Engineer: The target is the retrovirus-related Pol polyprotein from transposon TNT 1-94-like beta-barrel domain-containing protein of Triticinae, possibly just one domain of it.

Target sequence: MVSRRCSSQKITRSEPISADNSSLLTPDTTPKRSWRIASAAQQHMTGYLKYLTDYTPASGDQVIDTPTKGRMPFHGRGSVNTKNMTLRDVLYVPGLEANLVSTGQLAELGYTISIGPYGCHVYKDDEGVDLVGKAHYVDGYLLELDFLRV

Starting minibinder: SREERDRRDKEAFIKIAENLLSAFKKKGLSKEAEKKGEELLEKMRNAPPEEVSKIFMQNASFIDYLALSAMRRQ

A model of the two together, with the target as the first chain:
């Protein structure tokens, strides 16, 4: 562990990190987390606010059904805009330990999702020509998104 | 040939389902879901190779529930 090598200086950290409190936000030093294709997700959602731009807080107590933890509160929504991925209307769900792309939400916009034994492909329409997203299997059963430009 | 590809694809889908169900069972979350998963796997094994992809897709939400429930954190 690279520890304090500052010999006589007081190091001030602006964001303390508690060993027993995983809910504390840290500076953007956390590992990048993968996005997963999720047929069971009603909407795109992430447990990590750092992935969202144009974030709009929700008013009141709003909830969403999640694939694995039932109803959870969501605190707002925003967009994902990176070089490999664009998504709109993504919910921030604190405590969700995942980043999920909803196949239902994509289908409502006219995209076609093809899940095969060697991966997943997303097409702009039902003609199967204009590929806009791709995912591959990890751990033998999980679909991890490579890119998605929607 | 198409028949050979369909047979290979069937084997690959079955392997995914086997890995998935094995991982889900280790979590011990739901005997009902385990039983439904076993029934799906058996349906895939007994189906003609050309129909396995359709069976998998028709059950995608349930499969995804199993997968996300079995997911490991690093």
């Amino acid at each position: 562990m690279v520890s304090r090598r500052c010999s006589s200086q007081k190091i001030t950290r602006s964001e303390p990190i508690s060993a027993d409190n995983s809910s504390l936000l840290t500076p953007d030093t956390t590992p990048k987390r993968s996005w997963r294709i999720a047929s069971a997700a009603q909407q795109h959602m992430t447990g990590y606010l750092k992935y969202l731009t144009d974030y709009t807080p929700a008013s009141g107590d709003q909830v969403i059904d999640t694939p694995t933890k039932g109803r959870m509160p969501f605190h707002g929504r925003g967009s994902v805009n990176t070089k490999n991925m664009t998504l709109r209307d993504v919910l921030y769900v604190p405590g969700l330990e995942a980043n999920l792309v909803s196949t239902g939400q994509l289908a409502e916009l006219g995209y076609t999702i093809s899940i095969g034994p060697y991966g997943c492909h997303v097409y702009k329409d039902d003609e199967g020509v204009d590929l806009v997203g791709k995912a591959h299997y990890v751990d033998g059963y999980l679909l991890e998104l490579d890119f998605l430009r929607v | 040939s198409r028949e050979e590809r369909d047979r290979r694809d069937k084997e690959a889908f079955i392997k995914i389902a086997e890995n998935l169900l094995s991982a889900f069972k280790k979590k011990g979350l739901s005997k009902e879901a385990e039983k439904k998963g076993e029934e799906l796997l058996e349906k895939m094994r007994n189906a003609p190779p050309e129909e396995v992809s359709k069976i998998f897709m028709q059950n995608a939400s349930f499969i995804d529930y199993l997968a996300l429930s079995a997911m490991r954190r690093q």

Analyst: All structures and outcomes here are computed predictions, not measurements.

Engineer: What does swapping the binder's D to F at position 64 do?

Analyst: The design ranks far lower. D64, in the third helix, lies against target A38, S39 and A40 and hydrogen-bonds to the backbone of the last two. The ring reaches A38 and I115 but cannot make those bonds, and the binder shifts. In this setting, the lost bonds probably outweigh the new packing.

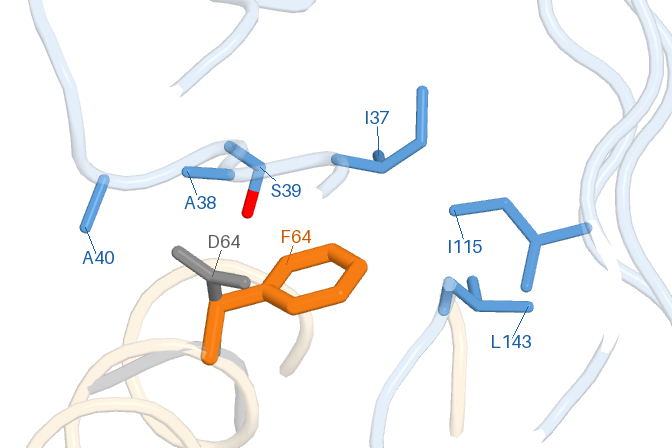
D to F at position 64 beside target A38, S39, A40 and I115, with the old side chain gray, the new one orange and target residues blue. Only one of the repeated predictions is pictured each time, with dashes for its possible hydrogen bonds; the text counts only contacts that most of the models share.

Engineer: And M to L at position 71?

Analyst: Predicted binding is reduced. M71, in the binder's tail, touches target R36 and L142. Leucine keeps only R36, and the binder moves. Methionine's longer, flexible chain may be what spans the two.

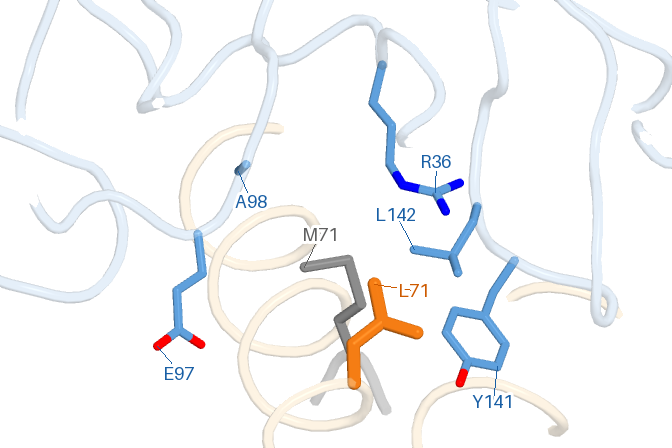
M to L at position 71, with target R36 and L142.

Engineer: What about M to Q at position 57, A to I at 67, S to T at 69 and A to E at 70?

Analyst: This design ranks lower. Q57 trades nonpolar contact with target I115 for a hydrogen bond to its backbone. Both alanines rest against target Y141, whereas I67 and E70 find no lasting partner, and neither does T69. Binder M71 also loses target L142. The Y141 face may prefer small neighbors, but no swap is isolated.

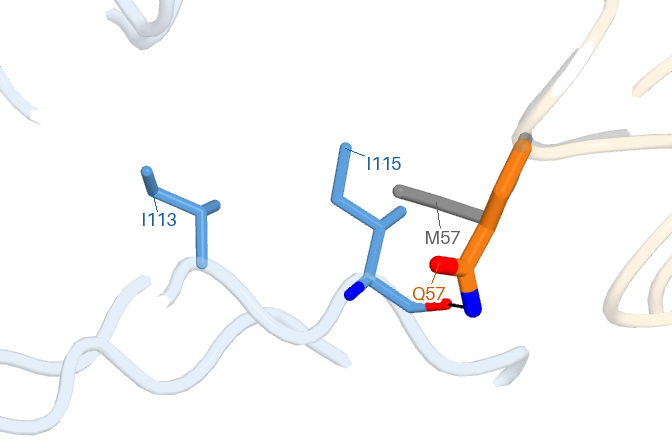
M to Q at position 57, with target I113 and I115.

Engineer: Suppose we take I to R at position 16, A to L at 60, D to M at 64 and S to T at 69.

Analyst: The calculation strongly disfavors that, and cannot place the binder reliably. I16, in the first helix, normally sits against target P117, Y137 and Y141, plausibly a poor place for a charge. Methionine also lacks D64's bonding group. Without a dependable structure, both explanations are guesses.

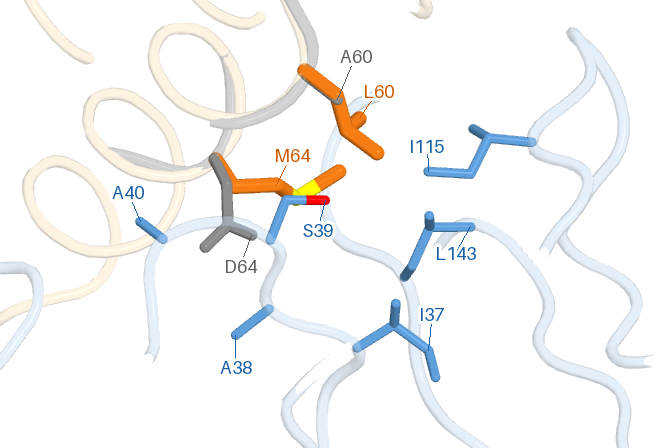
D to M at position 64 and A to L at 60, overlaid on the earlier pose near target A38, S39 and A40.

Engineer: How does F to W at position 13 fare?

Analyst: It ranks higher and becomes the running best. Phenylalanine in the first helix covers target G116 and P117, and tryptophan extends that to I115. Glycine leaves the backbone exposed, which probably suits a broad, flat ring. The backbone of binder R8 also gains a hydrogen bond to target Y118, while M71 loses target R36.

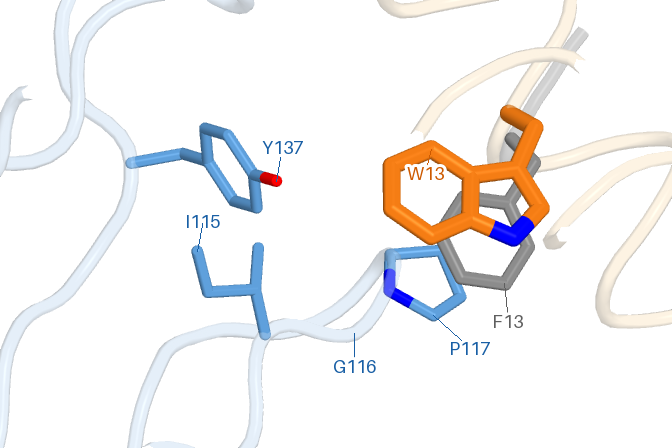
F to W at position 13, with target I115, G116 and P117.

Engineer: Keeping W13, what about S to D at position 61 and A to S at 70?

Analyst: The predicted effect is positive, so both join the running best. S61 only grazes target A40. Aspartate settles against it, hydrogen-bonds to target S39 and forms a salt bridge with the target's R5. S70 stays against target Y141 and adds a hydrogen bond from its own backbone, though binder R8 loses its bond. The added polar pairings probably help, but the credit cannot be divided.

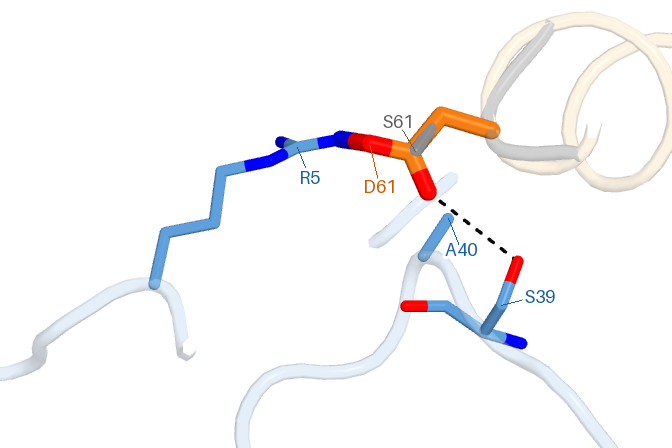
S to D at position 61 near target R5, S39 and A40, with the old binder overlaid on the new pose.

Engineer: Now L to A at position 20 with S to A at 69?

Analyst: The pair is disfavored by the calculation. A20 still touches target Y141, but A69 loses its faint contact with target T68. The binder shifts, bringing its N19 onto Y141 and taking its S70 off. Losing that bonded contact may be the cost.

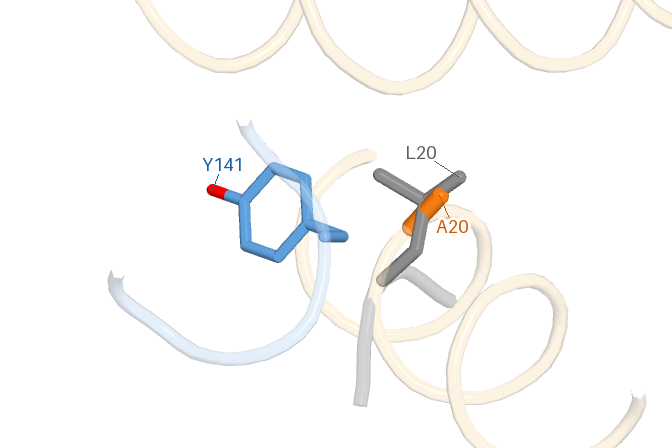
L to A at position 20, with target Y141.

Engineer: What does D to F at position 64 do with W13, D61 and S70 present?

Analyst: Predicted binding is sharply reduced. The binder docks differently, with the ring touching only target A40. The backbone bonds to S39 and A40 again disappear, apparently with little in return.

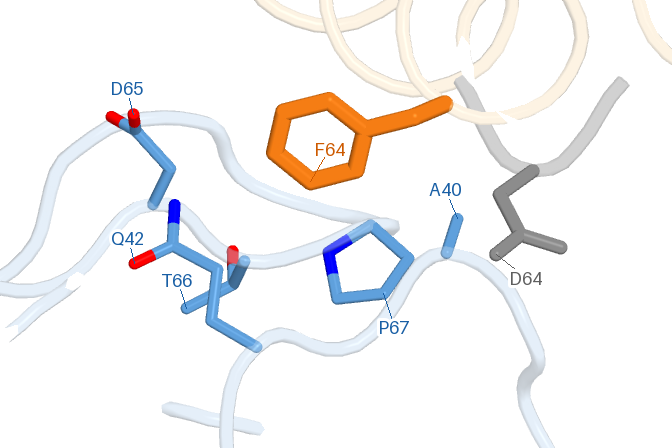
D to F at position 64 near target A40, Q42 and P67, with the old binder overlaid on the new pose.

Engineer: And L to A at position 20 with L to V at 68?

Analyst: That ranks far below the running best. L68 reaches target P67 and L100, whereas the shorter valine meets P67 and T68. A20 keeps target Y141, but as the binder moves, its D64 leaves target A40, and its S70 trades packing and a backbone bond for a different hydrogen bond to Y141. Shrinking both side chains may leave this interface underfilled.

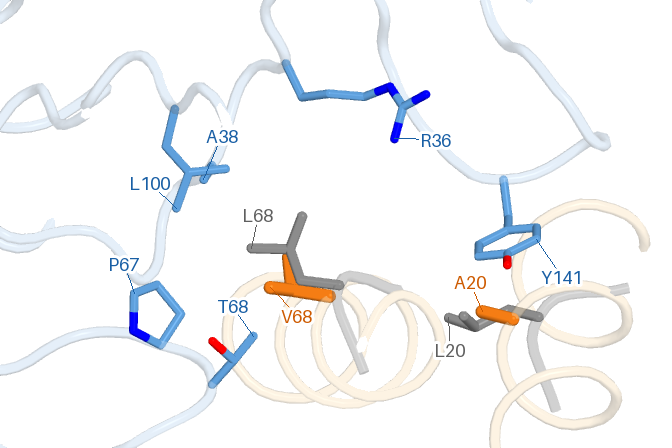
L to V at position 68 and L to A at 20, with target P67, T68, L100 and Y141.

Engineer: Consider R to W at position 5, S to A at 69, R to K at 73 and Q to L at 74.

Analyst: The predicted effect is strongly negative. Binder position 5 has no stable contact either way, and 69 still skims target T68. K73 weakens the contact with target E97, L74 loses a light touch on target R33, and the binder shifts, breaking S70's backbone bond. These modest losses don't clearly explain so large a drop.

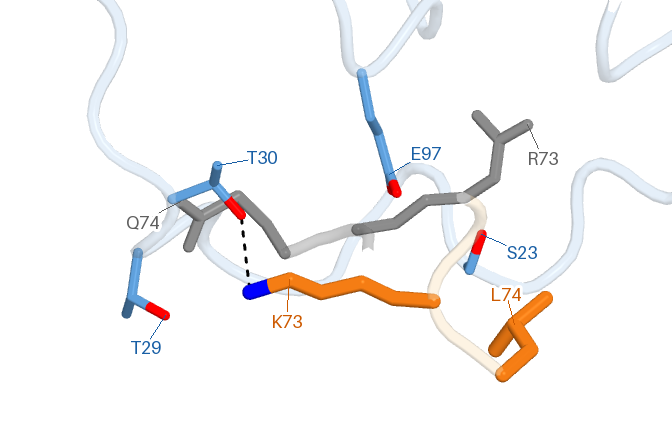
Q to L at position 74 and R to K at 73 near target T29, T30 and E97, with the old binder overlaid on the new pose.

Engineer: What about Y to R at position 65?

Analyst: Predicted binding is essentially unchanged, so tyrosine stays. It only brushes target P67 and T68, while arginine lies against A40 and P67 and forms a salt bridge with the target's D65. Water competes for charged groups, which may be why the extra pairing brings no gain.

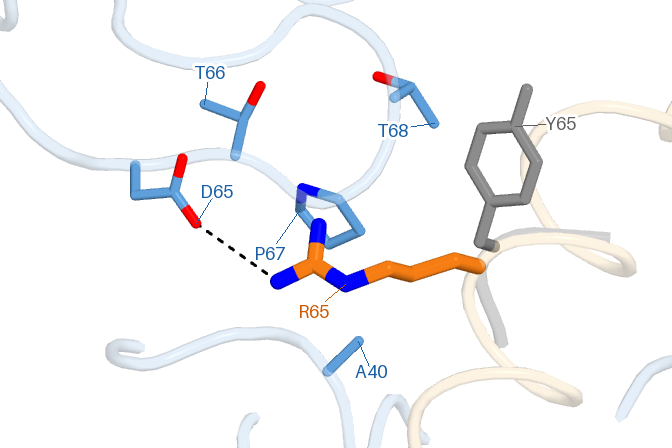
Y to R at position 65, with target A40, D65, P67 and T68.

Engineer: Take L to A at position 20, D to F at 64, L to V at 68 and R to P at 72 together.

Analyst: This design ranks higher, and all four swaps enter the running best. The binder resettles, with F64 against the hydrophobic target residues I115 and L143, V68 against A38 and P67, and A20 still on Y141. P72 grazes target Y141 and L142, where arginine had no regular partner. Binder Q74 gains hydrogen bonds to target S34 and E97, though S70 loses its backbone bond and I16 leaves Y141.

Engineer: Why would swaps disfavored earlier behave differently together?

Analyst: Perhaps the smaller A20 and V68 let the ring reach a nonpolar patch, repaying the loss of aspartate's bonds. Proline, which restricts the backbone, may also orient the tail. It is never tested alone, so its share is unknown.

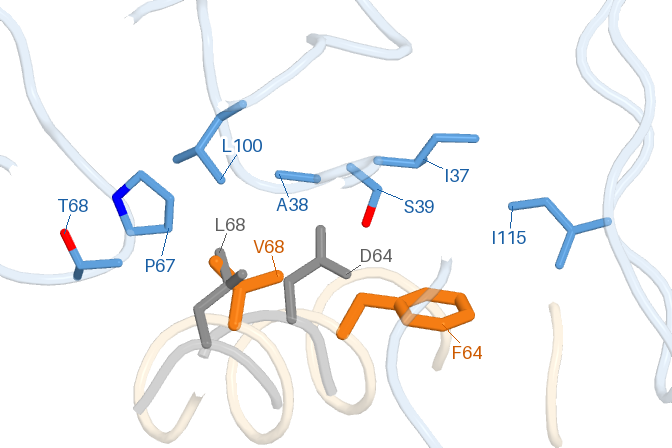
D to F at position 64 and L to V at 68, with target A38, P67, L100 and I115.

Engineer: From there, F to I at position 64 and Q to Y at 74?

Analyst: The calculation heavily disfavors them. I64 gives up target I115 and L143 and merely skims S39. Q74 has hydrogen bonds to target R33, S34, Y48, E97 and N99, through its side chain and backbone, whereas tyrosine just leans on E97. The binder moves, and either loss could be responsible.

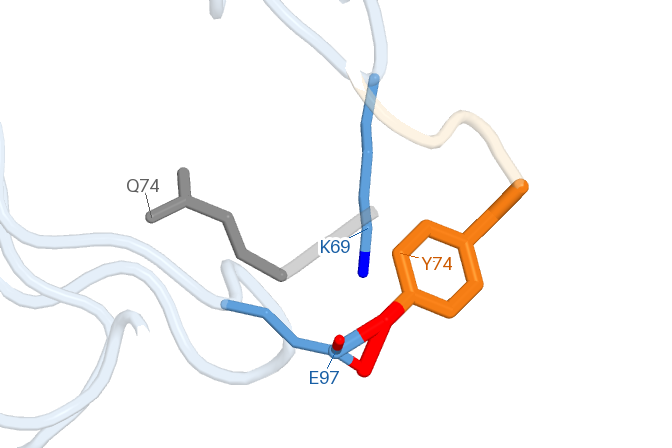
Q to Y at position 74 near target K69 and E97, with the old binder overlaid on the new pose.

Engineer: How about A to R at position 12, I to L at 16, S to E at 69 and Q to R at 74?

Analyst: It ranks much lower. R12 adds a bond to the backbone of target P117, L16 keeps P117 and Y137, and E69 meets T68. But R74 only brushes target R33, and the displaced binder loses the bond from its D9 to target Y118. Q74's lost network is a likely contributor.

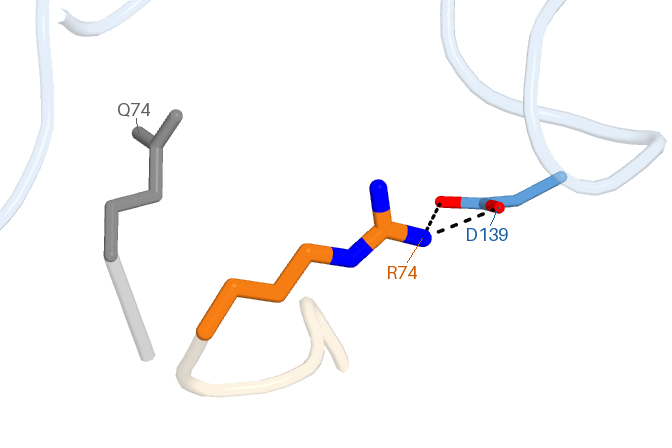
Q to R at position 74 near target D139, with the old binder overlaid on the new pose.

Engineer: And M to R at position 71 alone?

Analyst: Predicted binding is greatly reduced. Methionine now nestles among target R36, A98 and L142, while arginine holds none of them. The binder shifts, pulling its F64 off target L143 and its V68 off A38. A positive charge probably suits neither the nonpolar residues nor R36.

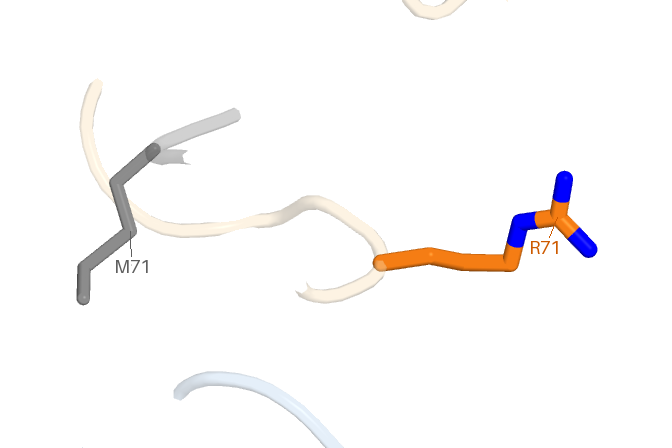
M to R at position 71, with the old binder overlaid on the new pose and no target residue close enough to draw.

Engineer: What of I to L at position 16, A to S at 20, A to P at 23 and S to L at 70?

Analyst: The predicted effect is severely negative, with no trustworthy placement of the binder. In the running best, I16 meets target P117 and Y137, and the other three border Y141. Proline could disrupt the first helix, but there are no reliable contacts to confirm a cause.

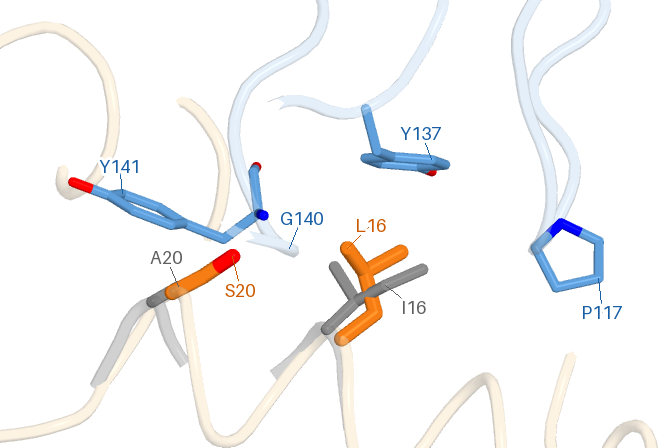
I to L at position 16 and A to S at 20, overlaid on the earlier pose near target P117, Y137 and Y141.

Engineer: And A to L at position 20, A to G at 23, S to Q at 70 and Q to Y at 74?

Analyst: That design ranks far lower. L20 still meets target Y141, but G23 hardly does, and Q70 and Y74 have no lasting contacts. The binder moves, taking its F64 off target I115 and L143 and its I16 off P117. Losing both the ring's packing and the tail's bonds probably matters, though no single swap can be blamed.

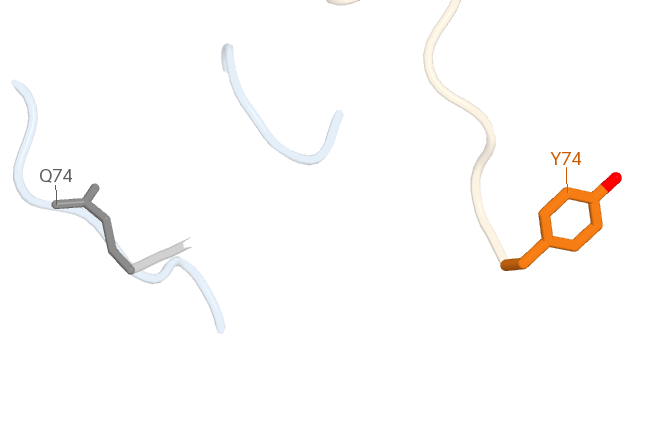
Q to Y at position 74, with the old binder overlaid on the new pose and no target residue close enough to draw.

Engineer: Which design is best overall?

Analyst: The one carrying W13, A20, D61, F64, V68, S70 and P72. It ranks far above the start, and its interface is predicted with confidence.

Final sequence: SREERDRRDKEAWIKIAENALSAFKKKGLSKEAEKKGEELLEKMRNAPPEEVSKIFMQNADFIFYLAVSSMPRQ

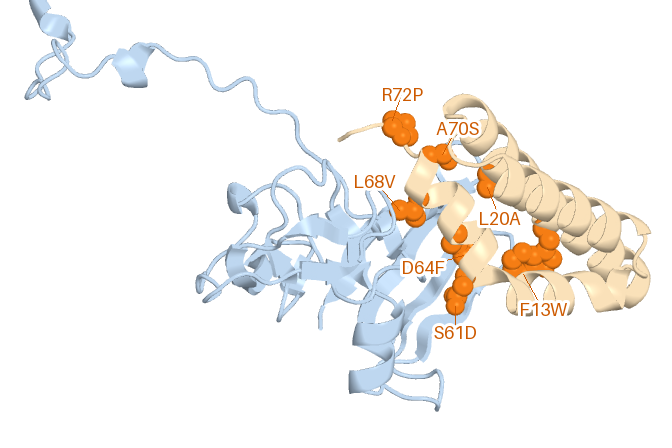
The whole final complex, with the target pale blue, the binder pale orange and side chains that differ from the start as orange spheres.

Engineer: So what does this target want from a binder?

Analyst: In the first helix, the predictions favor a broad aromatic at binder position 13, over target G116 and P117. The best design also keeps hydrophobic I16 against target P117 and Y137, with D9 bonded to Y118. Small alanines at binder positions 20, 23 and 67 surround target Y141.

In the third helix, they favor aspartate at 61, bonded to target S39 and introduced with S70. Phenylalanine at 64, against target I115 and L143, is favored only in the company of A20, V68 and P72. In designs without those, aspartate and its backbone bonds rank higher.

In the tail, they favor flexible, nonpolar methionine at 71 beside target R36 and L142. Binder R73 pairs with target E97, and Q74 bonds into the target loops around S34 and E97, although neither is swapped alone.

The predictions argue against leucine or arginine at 71, against combinations that sacrifice Q74's bonds, and against judging positions 20, 64 and 68 separately.